# Antibody Fv designs against a bacterial 4'-phosphopantetheinyl transferase domain-containing protein

Target: MEILGVGTDIEIINSFRAKPYDGHKVLYNKIFSKAEISYCLNKNDSYASFAGKFCAKEAVIKAFKHTNLFDIISVEIINNANGEPEAFTNGNKLHCFLSISHTNDQALAFCVAYA

Starting Fv: VH: EVQLQESGPSLVKPSQTLSLTCSVTGDSITDYFWSWIRKFPGNKLEYMGYINVKGIAYYHPSLKSRISITRDTSKNQYYLQLNSVTTEDTATYYCARDDDPYWGQGTSVTVSS VL: DIVLTQSPATLSVTPGDSVSLSCRASQSVDRVLHWYQQKSHESPRLLIKYAKKLESGIPSRFSGSGSGTDFTLSINSVETEDFGMYFCQQGYGNHYTFGGGTKLEIK

Structure prediction before any mutation:
Amino acid sequence: MEILGVGTDIEIINSFRAKPYDGHKVLYNKIFSKAEISYCLNKNDSYASFAGKFCAKEAVIKAFKHTNLFDIISVEIINNANGEPEAFTNGNKLHCFLSISHTNDQALAFCVAYA
Amino acid sequence: EVQLQESGPSLVKPSQTLSLTCSVTGDSITDYFWSWIRKFPGNKLEYMGYINVKGIAYYHPSLKSRISITRDTSKNQYYLQLNSVTTEDTATYYCARDDDPYWGQGTSVTVSS
Amino acid sequence: DIVLTQSPATLSVTPGDSVSLSCRASQSVDRVLHWYQQKSHESPRLLIKYAKKLESGIPSRFSGSGSGTDFTLSINSVETEDFGMYFCQQGYGNHYTFGGGTKLEIK
């Protein structure tokens, strides 16, 4: 297995709480897919979840910079049956390892792209 | 106020391609997700797919091999194309702003010889 | 696909009655269950999102409850404009699905 790239991103969760979805749908629609929005709104702390997904999308883009530049909306972060995040583009699973963490204040994601 | 209007043929022959247009006023189609839903005889509803703010479409897997959802931002329109139709595709087709109460009036499409 | 089973198929009532419509999912959809109303010759209208969040402009006589697999739409004191079809829809799975509907009709 060959490592093709790595990416990380960290975000302040309060940036998302300050602009909640119900009053900022146009902004969220430019960042998140329908599946991602539904997932995050179903969580107890929706805005920690949004920040986590955002971090994951940015980390993926950075890890795959060697191939093509992805728009953030074109990268979709979907949780599998075990709750683990996986990255997709146009419905196709990307070959990467992805991890998301957060505190009360910040979210972080780490992505390793492989061949 | 957001308004959606479906247009297209009311009769399509089997094996042909069904093409529908949704014309949107009151919103830019680049600001929201836009979907196609159909209602079969017998009142069964099926969510067919949607198109996101960047023009990337997502489809129900049962339709994925023959469905296409596209848009033209200069006309503020988005489109449904369904290939290789059969009589089982006879339905009322609706366009809608996804995750919202804004639906078109629906257009009835019959697939028949 | 997640199957949504609505019951009863038909419910005949007199205006002023209170009613409950059931939607059961084949597996948990958490709270991601929405309710639509469709009257004859009209488009579906969203009533309730996420099991219990009433949409703007929907009368307060409508309410929703439930989570997981069992959901209920309640109408307190049915009015003449409430007759029609009611559908539940899940947005939890990868492929959104609708229930088969309940017809609310005048007795």
């Amino acid at each position: 297995m060959e490592i093709l790239g790595v990416g990380t991103d960290i975000e302040i969760i309060n940036s998302f709480r300050a602009k909640p979805y119900d009053g900022h749908k146009v902004l969220y629609n430019k960042i998140f897919s329908k599946a991602e929005i539904s997932y995050c709104l179903n969580k107890n702390d929706s805005y920690a979840s949004f920040a986590g997904k955002f971090c994951a999308k940015e980390a993926v883009i950075k890890a795959f910079k060697h191939t093509n530049l992805f728009d953030i909306i074109s990268v979709e972060i979907i949780n599998n049956a075990n709750g683990e995040p996986e990255a997709f583009t146009n419905g196709n699973k990307l070959h990467c390892f992805l991890s998301i963490s957060h505190t009360n204040d910040q979210a972080l994601a780490f992505c390793v792209a492989y061949a | 106020e957001v308004q959606l209007q479906e247009s297209g043929p009311s009769l399509v022959k089997p094996s042909q391609t069904l093409s529908l247009t949704c014309s949107v006023t009151g919103d830019s189609i680049t600001d929201y997700f836009w979907s196609w839903i159909r209602k079969f005889p017998g009142n069964k509803l099926e969510y067919m797919g949607y198109i996101n703010v960047k023009g990337i479409a997502y489809y129900h897997p049962s339709l994925k091999s023959r469905i296409s959802i596209t848009r033209d931002t200069s006309k503020n329109q988005y489109y449904l194309q369904l290939n290789s139709v059969t009589t089982e595709d006879t339905a009322t087709y609706y366009c809608a702003r996804d995750d919202d109460p804004y639906w078109g009036q629906g257009t009835s499409v019959t697939v028949s010889s | 696909d997640i199957v949504l089973t609505q019951s009863p198929a038909t419910l005949s009532v007199t205006p002023g009655d209170s009613v409950s419509l059931s939607c059961r999912a084949s597996q948990s959809v958490d709270r991601v269950l929405h309710w639509y109303q469709q009257k004859s010759h009209e488009s579906p209208r969203l009533l309730i999102k996420y099991a219990k969040k009433l949409e703007s402009g929907i009368p307060s006589r409508f309410s929703g409850s439930g989570s997981g697999t069992d959901f209920t739409l309640s109408i307190n004191s049915v009015e003449t404009e409430d007759f029609g079809m009611y559908f539940c829809q899940q947005g939890y799975g990868n492929h959104y699905t609708f229930g088969g509907g309940t017809k609310l009709e005048i007795k």

The site is a mostly helical, lysine-rich surface. The heavy chain meets target V26, N29, K30 and K34 and reaches I73 and S74, while the light chain covers target S38, L41 and N42. Target K34 is central, surrounded by aromatic rings and paired with heavy-chain D98. Residues are numbered sequentially along each chain, not by an antibody scheme.

The structures and binding effects described here, however plausible, are computed predictions and not measurements.

## 1. Heavy-chain F33H + Y50E + V53Y

If heavy-chain F33H + Y50E + V53Y is made, the Fv is predicted to bind worse than the starting design. Originally, F33 lies against target N29, S33, K34 and I37, Y50 against target K34, and V53 against target N29 and K30. The variant has no reliable pose. Lost aromatic packing or crowding at position 53 could be responsible, but the effects cannot be separated.

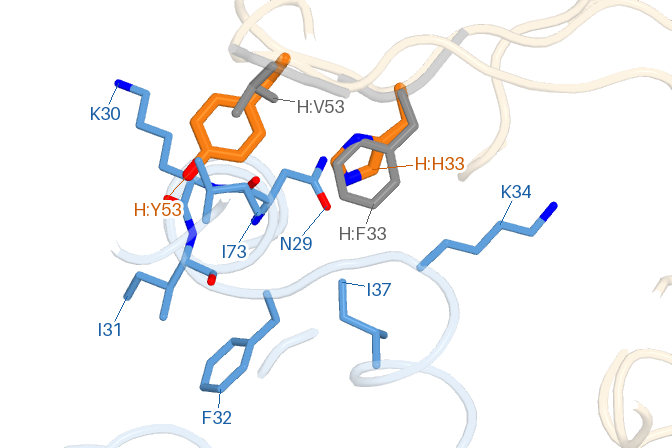
Heavy-chain V53Y and F33H laid onto the earlier pose near target N29, K30, K34 and I37, with old side chains gray, new ones orange and target residues blue. The close-ups each come from a single predicted structure, whose polar contacts are dashed; a bond that most other predictions lack is treated as absent in the text.

## 2. Heavy-chain F33Y

Introduce heavy-chain F33Y alone and the prediction is a decline in binding. Tyrosine adds only a hydroxyl, yet the Fv can no longer be placed with confidence. The space between target N29, S33, K34 and I37 may offer that group neither room nor a hydrogen-bond partner.

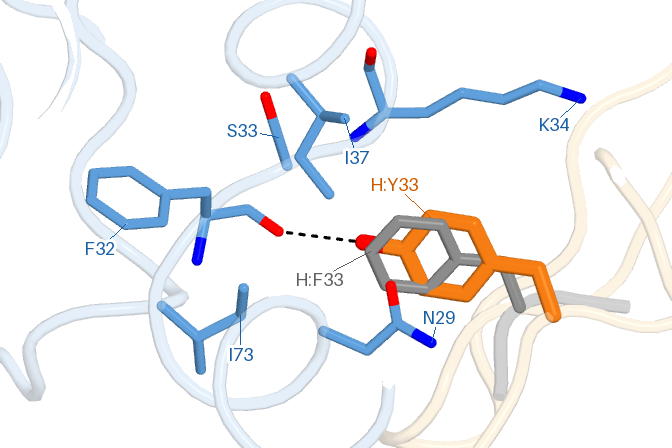
Heavy-chain F33Y beside target N29, S33, K34 and I37.

## 3. Heavy-chain K54L

With the heavy-chain K54L variant, binding is expected to increase relative to the starting design. Both the lysine and the leucine rest on target I73 from CDR-H2. Leucine is plausibly the better partner for that hydrophobic side chain, and it removes a positive charge facing a lysine-rich site. This becomes the working design.

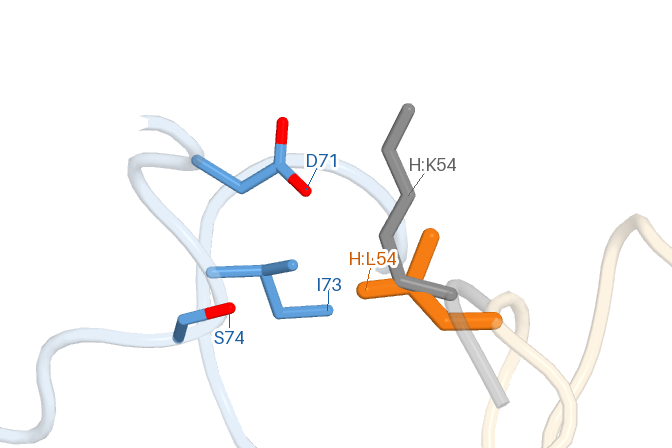
Heavy-chain K54L beside target D71, I73 and S74.

## 4. Heavy-chain Y32R

The heavy-chain Y32R substitution sharply reduces predicted affinity compared with the working design. The CDR-H1 tyrosine covers target K25 and V26, whereas the arginine variant has no dependable pose. Trading a ring for a positive charge beside target K25 may be costly, at least with these neighbouring binder residues.

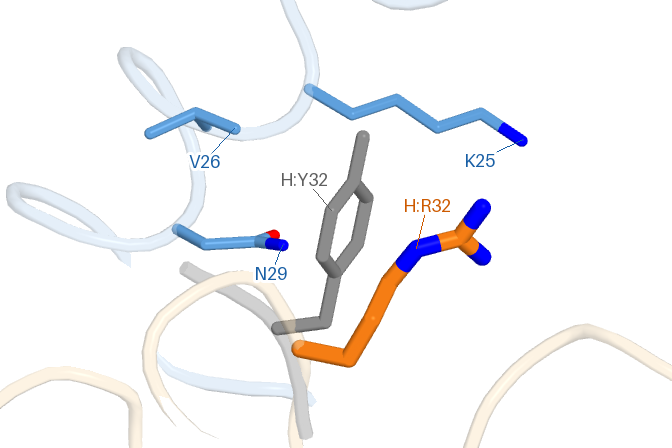
Heavy-chain Y32R beside target K25, V26 and N29.

## 5. Heavy-chain F33L

With heavy-chain F33L, the modelled complex seems more loosely bound. In the working design the phenylalanine contacts target N29, S33 and K34, and with leucine the pose is uncertain. Since leucine is also nonpolar, the position seems to need the size and flat shape of the ring as well.

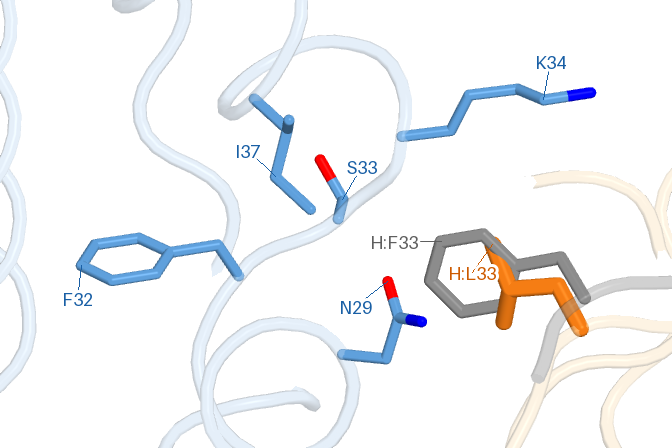
Heavy-chain F33L beside target N29, S33, K34 and I37.

## 6. Heavy-chain D31Q

If heavy-chain D31Q is made, the Fv is expected to bind much worse. In CDR-H1, D31 touches target V26, hydrogen-bonds through its backbone to target N29 and forms a salt bridge with target K30. Glutamine is longer and neutral, and yields no trustworthy pose. Loss of the charge pair is a likely cause.

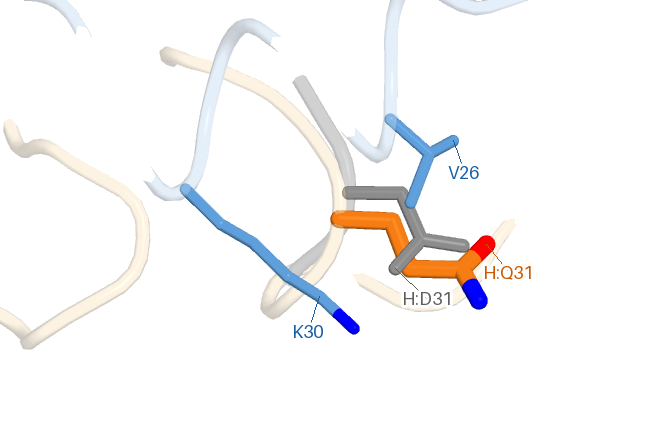
Heavy-chain D31Q beside target V26 and K30.

## 7. Light-chain G91V

Introduce light-chain G91V and the predicted result is a steep decline in binding. This CDR-L3 glycine only grazes target S38, but valine leaves the pose unresolved. A branched side chain may not fit so near the target helix, or the loop may need glycine's backbone freedom.

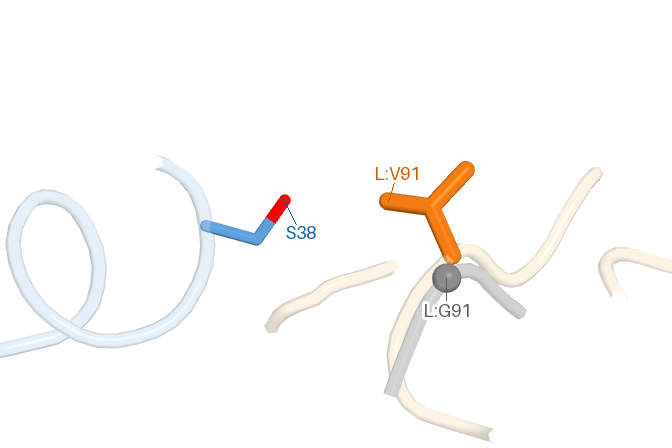
Light-chain G91V beside target S38.

## 8. Heavy-chain D31T

For the heavy-chain D31T variant, binding is expected to fall far below that of the working design. No reliable pose emerges. Threonine is short where glutamine is long, but neither can form a salt bridge with target K30, which points to the aspartate's charge as important.

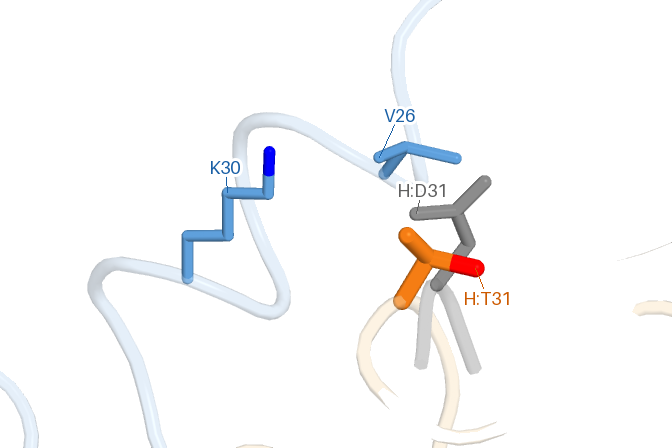
Heavy-chain D31T beside target V26 and K30.

## 9. Heavy-chain F33Y

The heavy-chain F33Y substitution, now made alongside L54, greatly reduces predicted affinity. The phenylalanine's packing on target N29, S33 and K34 again gives way to an uncertain pose. The added hydroxyl appears poorly tolerated in both backgrounds.

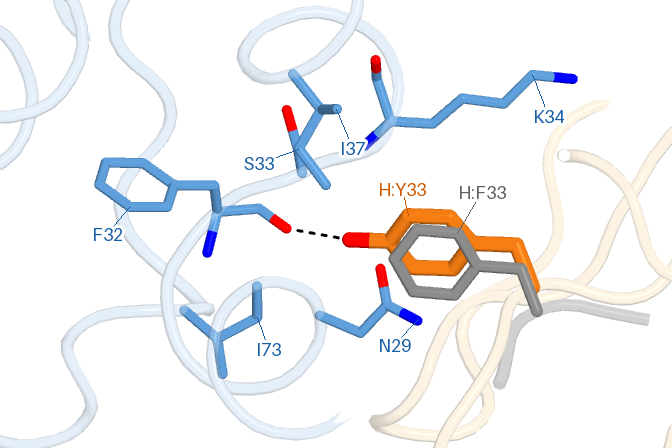
Heavy-chain F33Y beside target N29, S33, K34 and I37.

## 10. Heavy-chain Y32R + V53T, light-chain V29I

With heavy-chain Y32R + V53T and light-chain V29I, the modelled complex seems more tightly bound. R32 keeps the tyrosine's packing on target K25 and V26 and adds a hydrogen bond to target N29, despite the nearby like charge of K25. Valine 53 only packs on target N29, whereas the similarly sized threonine hydrogen-bonds to its backbone and also touches target K30. Light-chain position 29 makes no stable target contact before or after.

Elsewhere in the heavy chain, Y50 gains a hydrogen bond to the target K34 backbone, L54 reaches target D71 and D99 meets target Y21, while D31 loses its backbone bond to target N29. Given design 4, the arginine appears to depend on one or both accompanying substitutions. All three enter the working design.

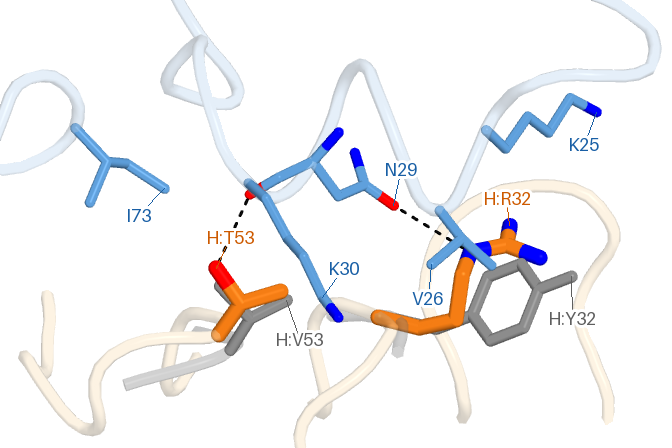
Heavy-chain Y32R and V53T beside target K25, V26, N29 and K30.

## 11. Light-chain N94S

If light-chain N94S is made, the Fv is predicted to bind about equally well. In CDR-L3, N94 hydrogen-bonds to target E76 and the backbone of target A35, while the shorter serine holds no lasting contact. Heavy-chain Y47 and Y50 lose their hydrogen bonds to target K34, and heavy-chain D100 leaves target K25 as heavy-chain D99 gains a backbone bond to it. The lost contacts seem dispensable or compensated. The working design keeps N94.

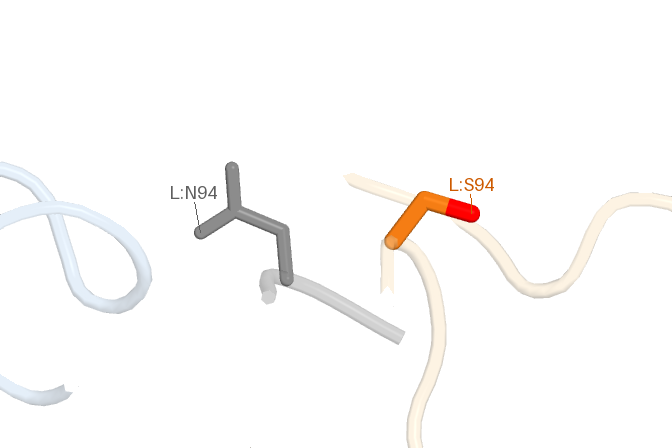
Light-chain N94S, with the old binder laid onto the new pose and no target residue close enough to draw.

## 12. Heavy-chain T30V

Introduce heavy-chain T30V and what follows is a large drop in predicted binding. T30 only brushes target K30, so its contacts do not explain the drop or the variant's uncertain pose. Valine has a similar shape but no hydroxyl, a group that may help hold CDR-H1 in place.

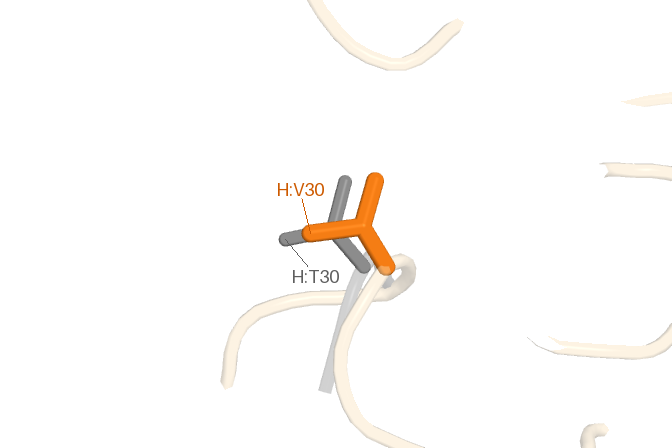
Heavy-chain T30V, with no target residue close enough to draw.

## 13. Light-chain V32W

For the light-chain V32W variant, binding is expected to decrease sharply relative to the working design. The CDR-L1 valine sits against target N42, and tryptophan gives no credible pose. The indole is probably too bulky for the space beside this helix.

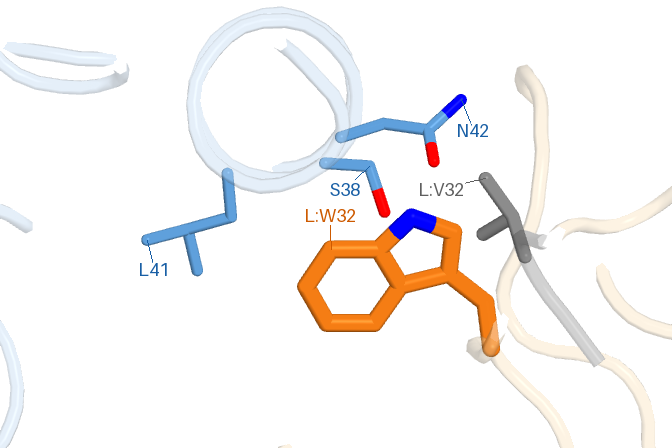
Light-chain V32W beside target S38, L41 and N42.

## 14. Heavy-chain D31W + I56S, light-chain Y50N

Heavy-chain D31W + I56S with light-chain Y50N strongly reduces predicted affinity. The substitutions remove the acid paired with target K30, shrink the side chain on target S74, and replace a ring that lightly touches target S38 and L41. The resulting pose is unreliable. Losing D31 fits designs 6 and 8, though any of the three may contribute.

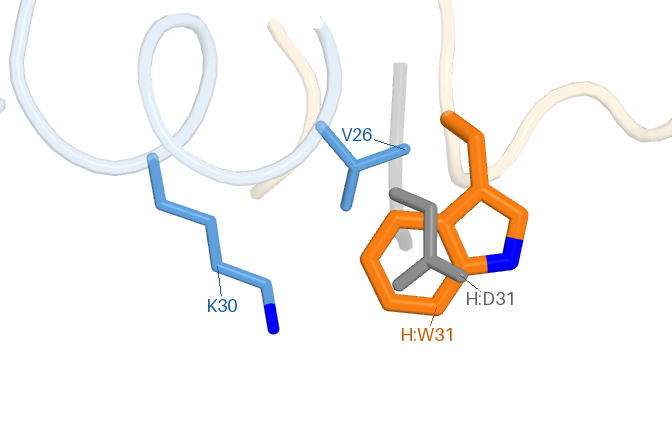
Heavy-chain D31W beside target V26 and K30.

## 15. Light-chain H95P

With light-chain H95P, the complex is predicted to be more tightly bound. Neither histidine nor proline makes steady contact with the target. Heavy-chain D99 gains a backbone hydrogen bond to target K25, and heavy-chain D100 loses touch with that lysine. Hydrogen bonds from heavy-chain Y47 to target K34 and light-chain G91 to target S38 also disappear.

These shifts do not account for the gain, since most also occur in design 11. Proline restricts the backbone and may favour a suitable CDR-L3 shape. It joins the working design.

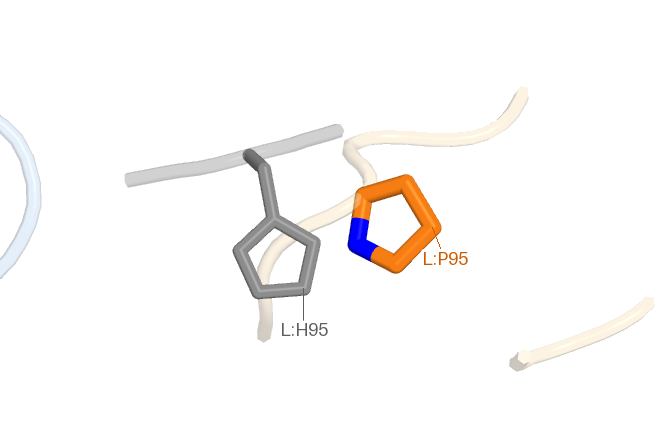
Light-chain H95P, with no target residue close enough to draw.

## 16. Heavy-chain D31E + I56V + D99N

If heavy-chain D31E + I56V + D99N is made, the Fv is expected to bind far worse. E31 keeps the charge facing target K30 but lengthens its reach. V56 trims a side chain that just reaches target S74 and N90. N99 neutralizes a CDR-H3 residue that hydrogen-bonds to target Y21 and, through its backbone, to target K25. Each change is conservative, yet together they leave no dependable pose, and none can be singled out.

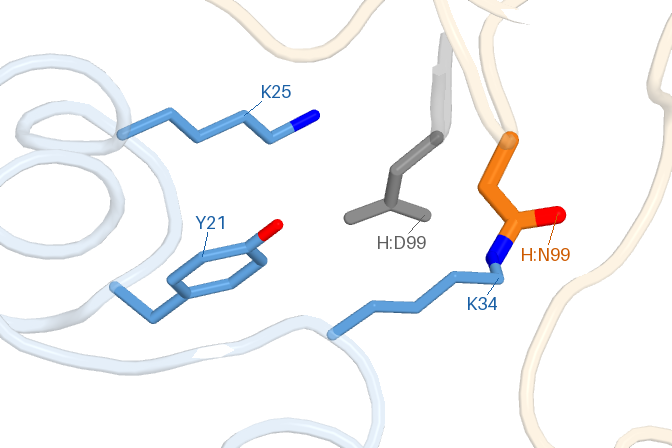
Heavy-chain D99N laid onto the earlier pose near target Y21, K25 and K34.

## 17. Heavy-chain R32Y

Introduce heavy-chain R32Y, restoring the original residue, and predicted binding declines steeply. Tyrosine keeps the contact with target V26 but lacks the arginine's packing on target K25 and hydrogen bond to target N29. Heavy-chain D99 also loses its packing on target Y21 and its bond to target K25. Heavy-chain D31 regains its backbone bond to target N29 and heavy-chain F33 touches target I37, apparently without making up the loss.

This isolates the value of R32 in the working design. Read with design 4, it shows that the preferred residue here depends on the rest of the Fv.

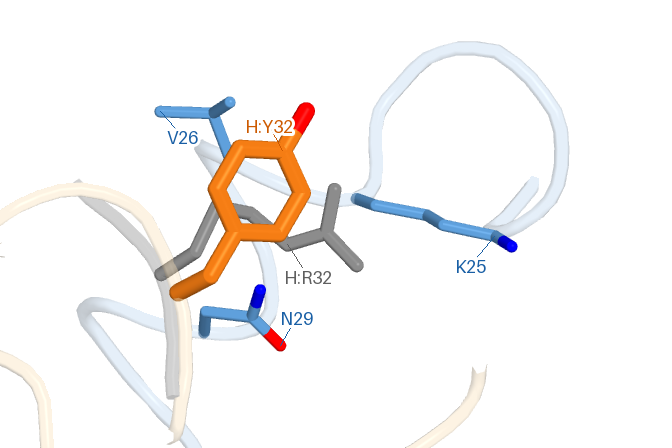
Heavy-chain R32Y beside target K25, V26 and N29.

## 18. Heavy-chain Y50F + D98L, light-chain D30S

With heavy-chain Y50F + D98L and light-chain D30S, binding is expected to fall well below that of the working design. Y50F removes the hydroxyl bonded to the target K34 backbone, D98L removes the salt bridge to that lysine, and D30S replaces a hydrogen-bond partner of target N42. No convincing pose remains. Leaving target K34 without its acid is a plausible cause, but is not tested alone.

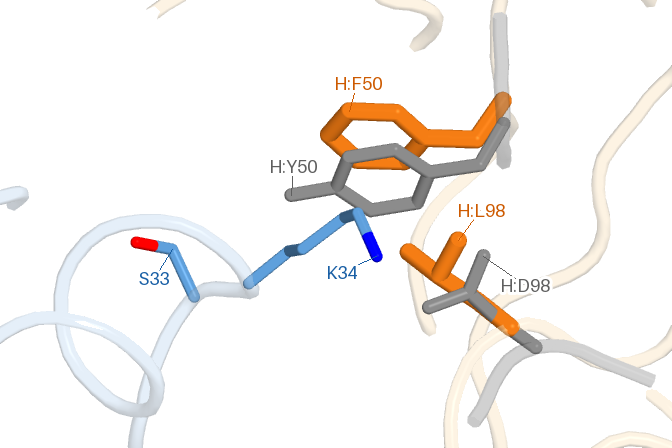
Heavy-chain Y50F and D98L laid onto the earlier pose near target S33 and K34.

## The best design

Design 15 is the best overall, carrying heavy-chain Y32R + V53T + K54L and light-chain V29I + H95P. It is predicted to bind far better than the start, with a confidently modelled interface.

Final Fv: VH: EVQLQESGPSLVKPSQTLSLTCSVTGDSITDRFWSWIRKFPGNKLEYMGYINTLGIAYYHPSLKSRISITRDTSKNQYYLQLNSVTTEDTATYYCARDDDPYWGQGTSVTVSS VL: DIVLTQSPATLSVTPGDSVSLSCRASQSIDRVLHWYQQKSHESPRLLIKYAKKLESGIPSRFSGSGSGTDFTLSINSVETEDFGMYFCQQGYGNPYTFGGGTKLEIK

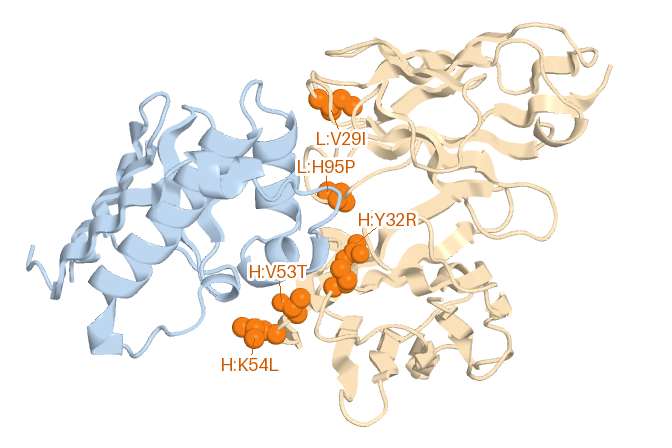
The whole final complex, with the target pale blue, the binder pale orange and the side chains that differ from the start as orange spheres.

## What this target wants

The predictions favour short acids facing the target's lysines: heavy-chain D31 at K30 and, on less direct evidence, heavy-chain D98 at K34. Aromatics surround target K34, namely heavy-chain F33, Y47 and Y50 and light-chain Y96, and phenylalanine is preferred over tyrosine or leucine at heavy-chain 33.

Target N29 takes hydrogen bonds from heavy-chain R32 and T53, though the arginine is favoured only in designs that also carry heavy-chain T53 and light-chain I29. Target I73 suits a nonpolar partner such as heavy-chain L54. At the edges, heavy-chain D99 bonds to target Y21 and K25, light-chain K53 pairs with target D22, and light-chain D30 and R31 bond to target N42. Away from direct contact, proline is favoured at light-chain 95.

The predictions argue against neutralizing heavy-chain D31, removing the hydroxyl of heavy-chain T30, or adding bulk at light-chain G91 and V32, which face target S38 and N42.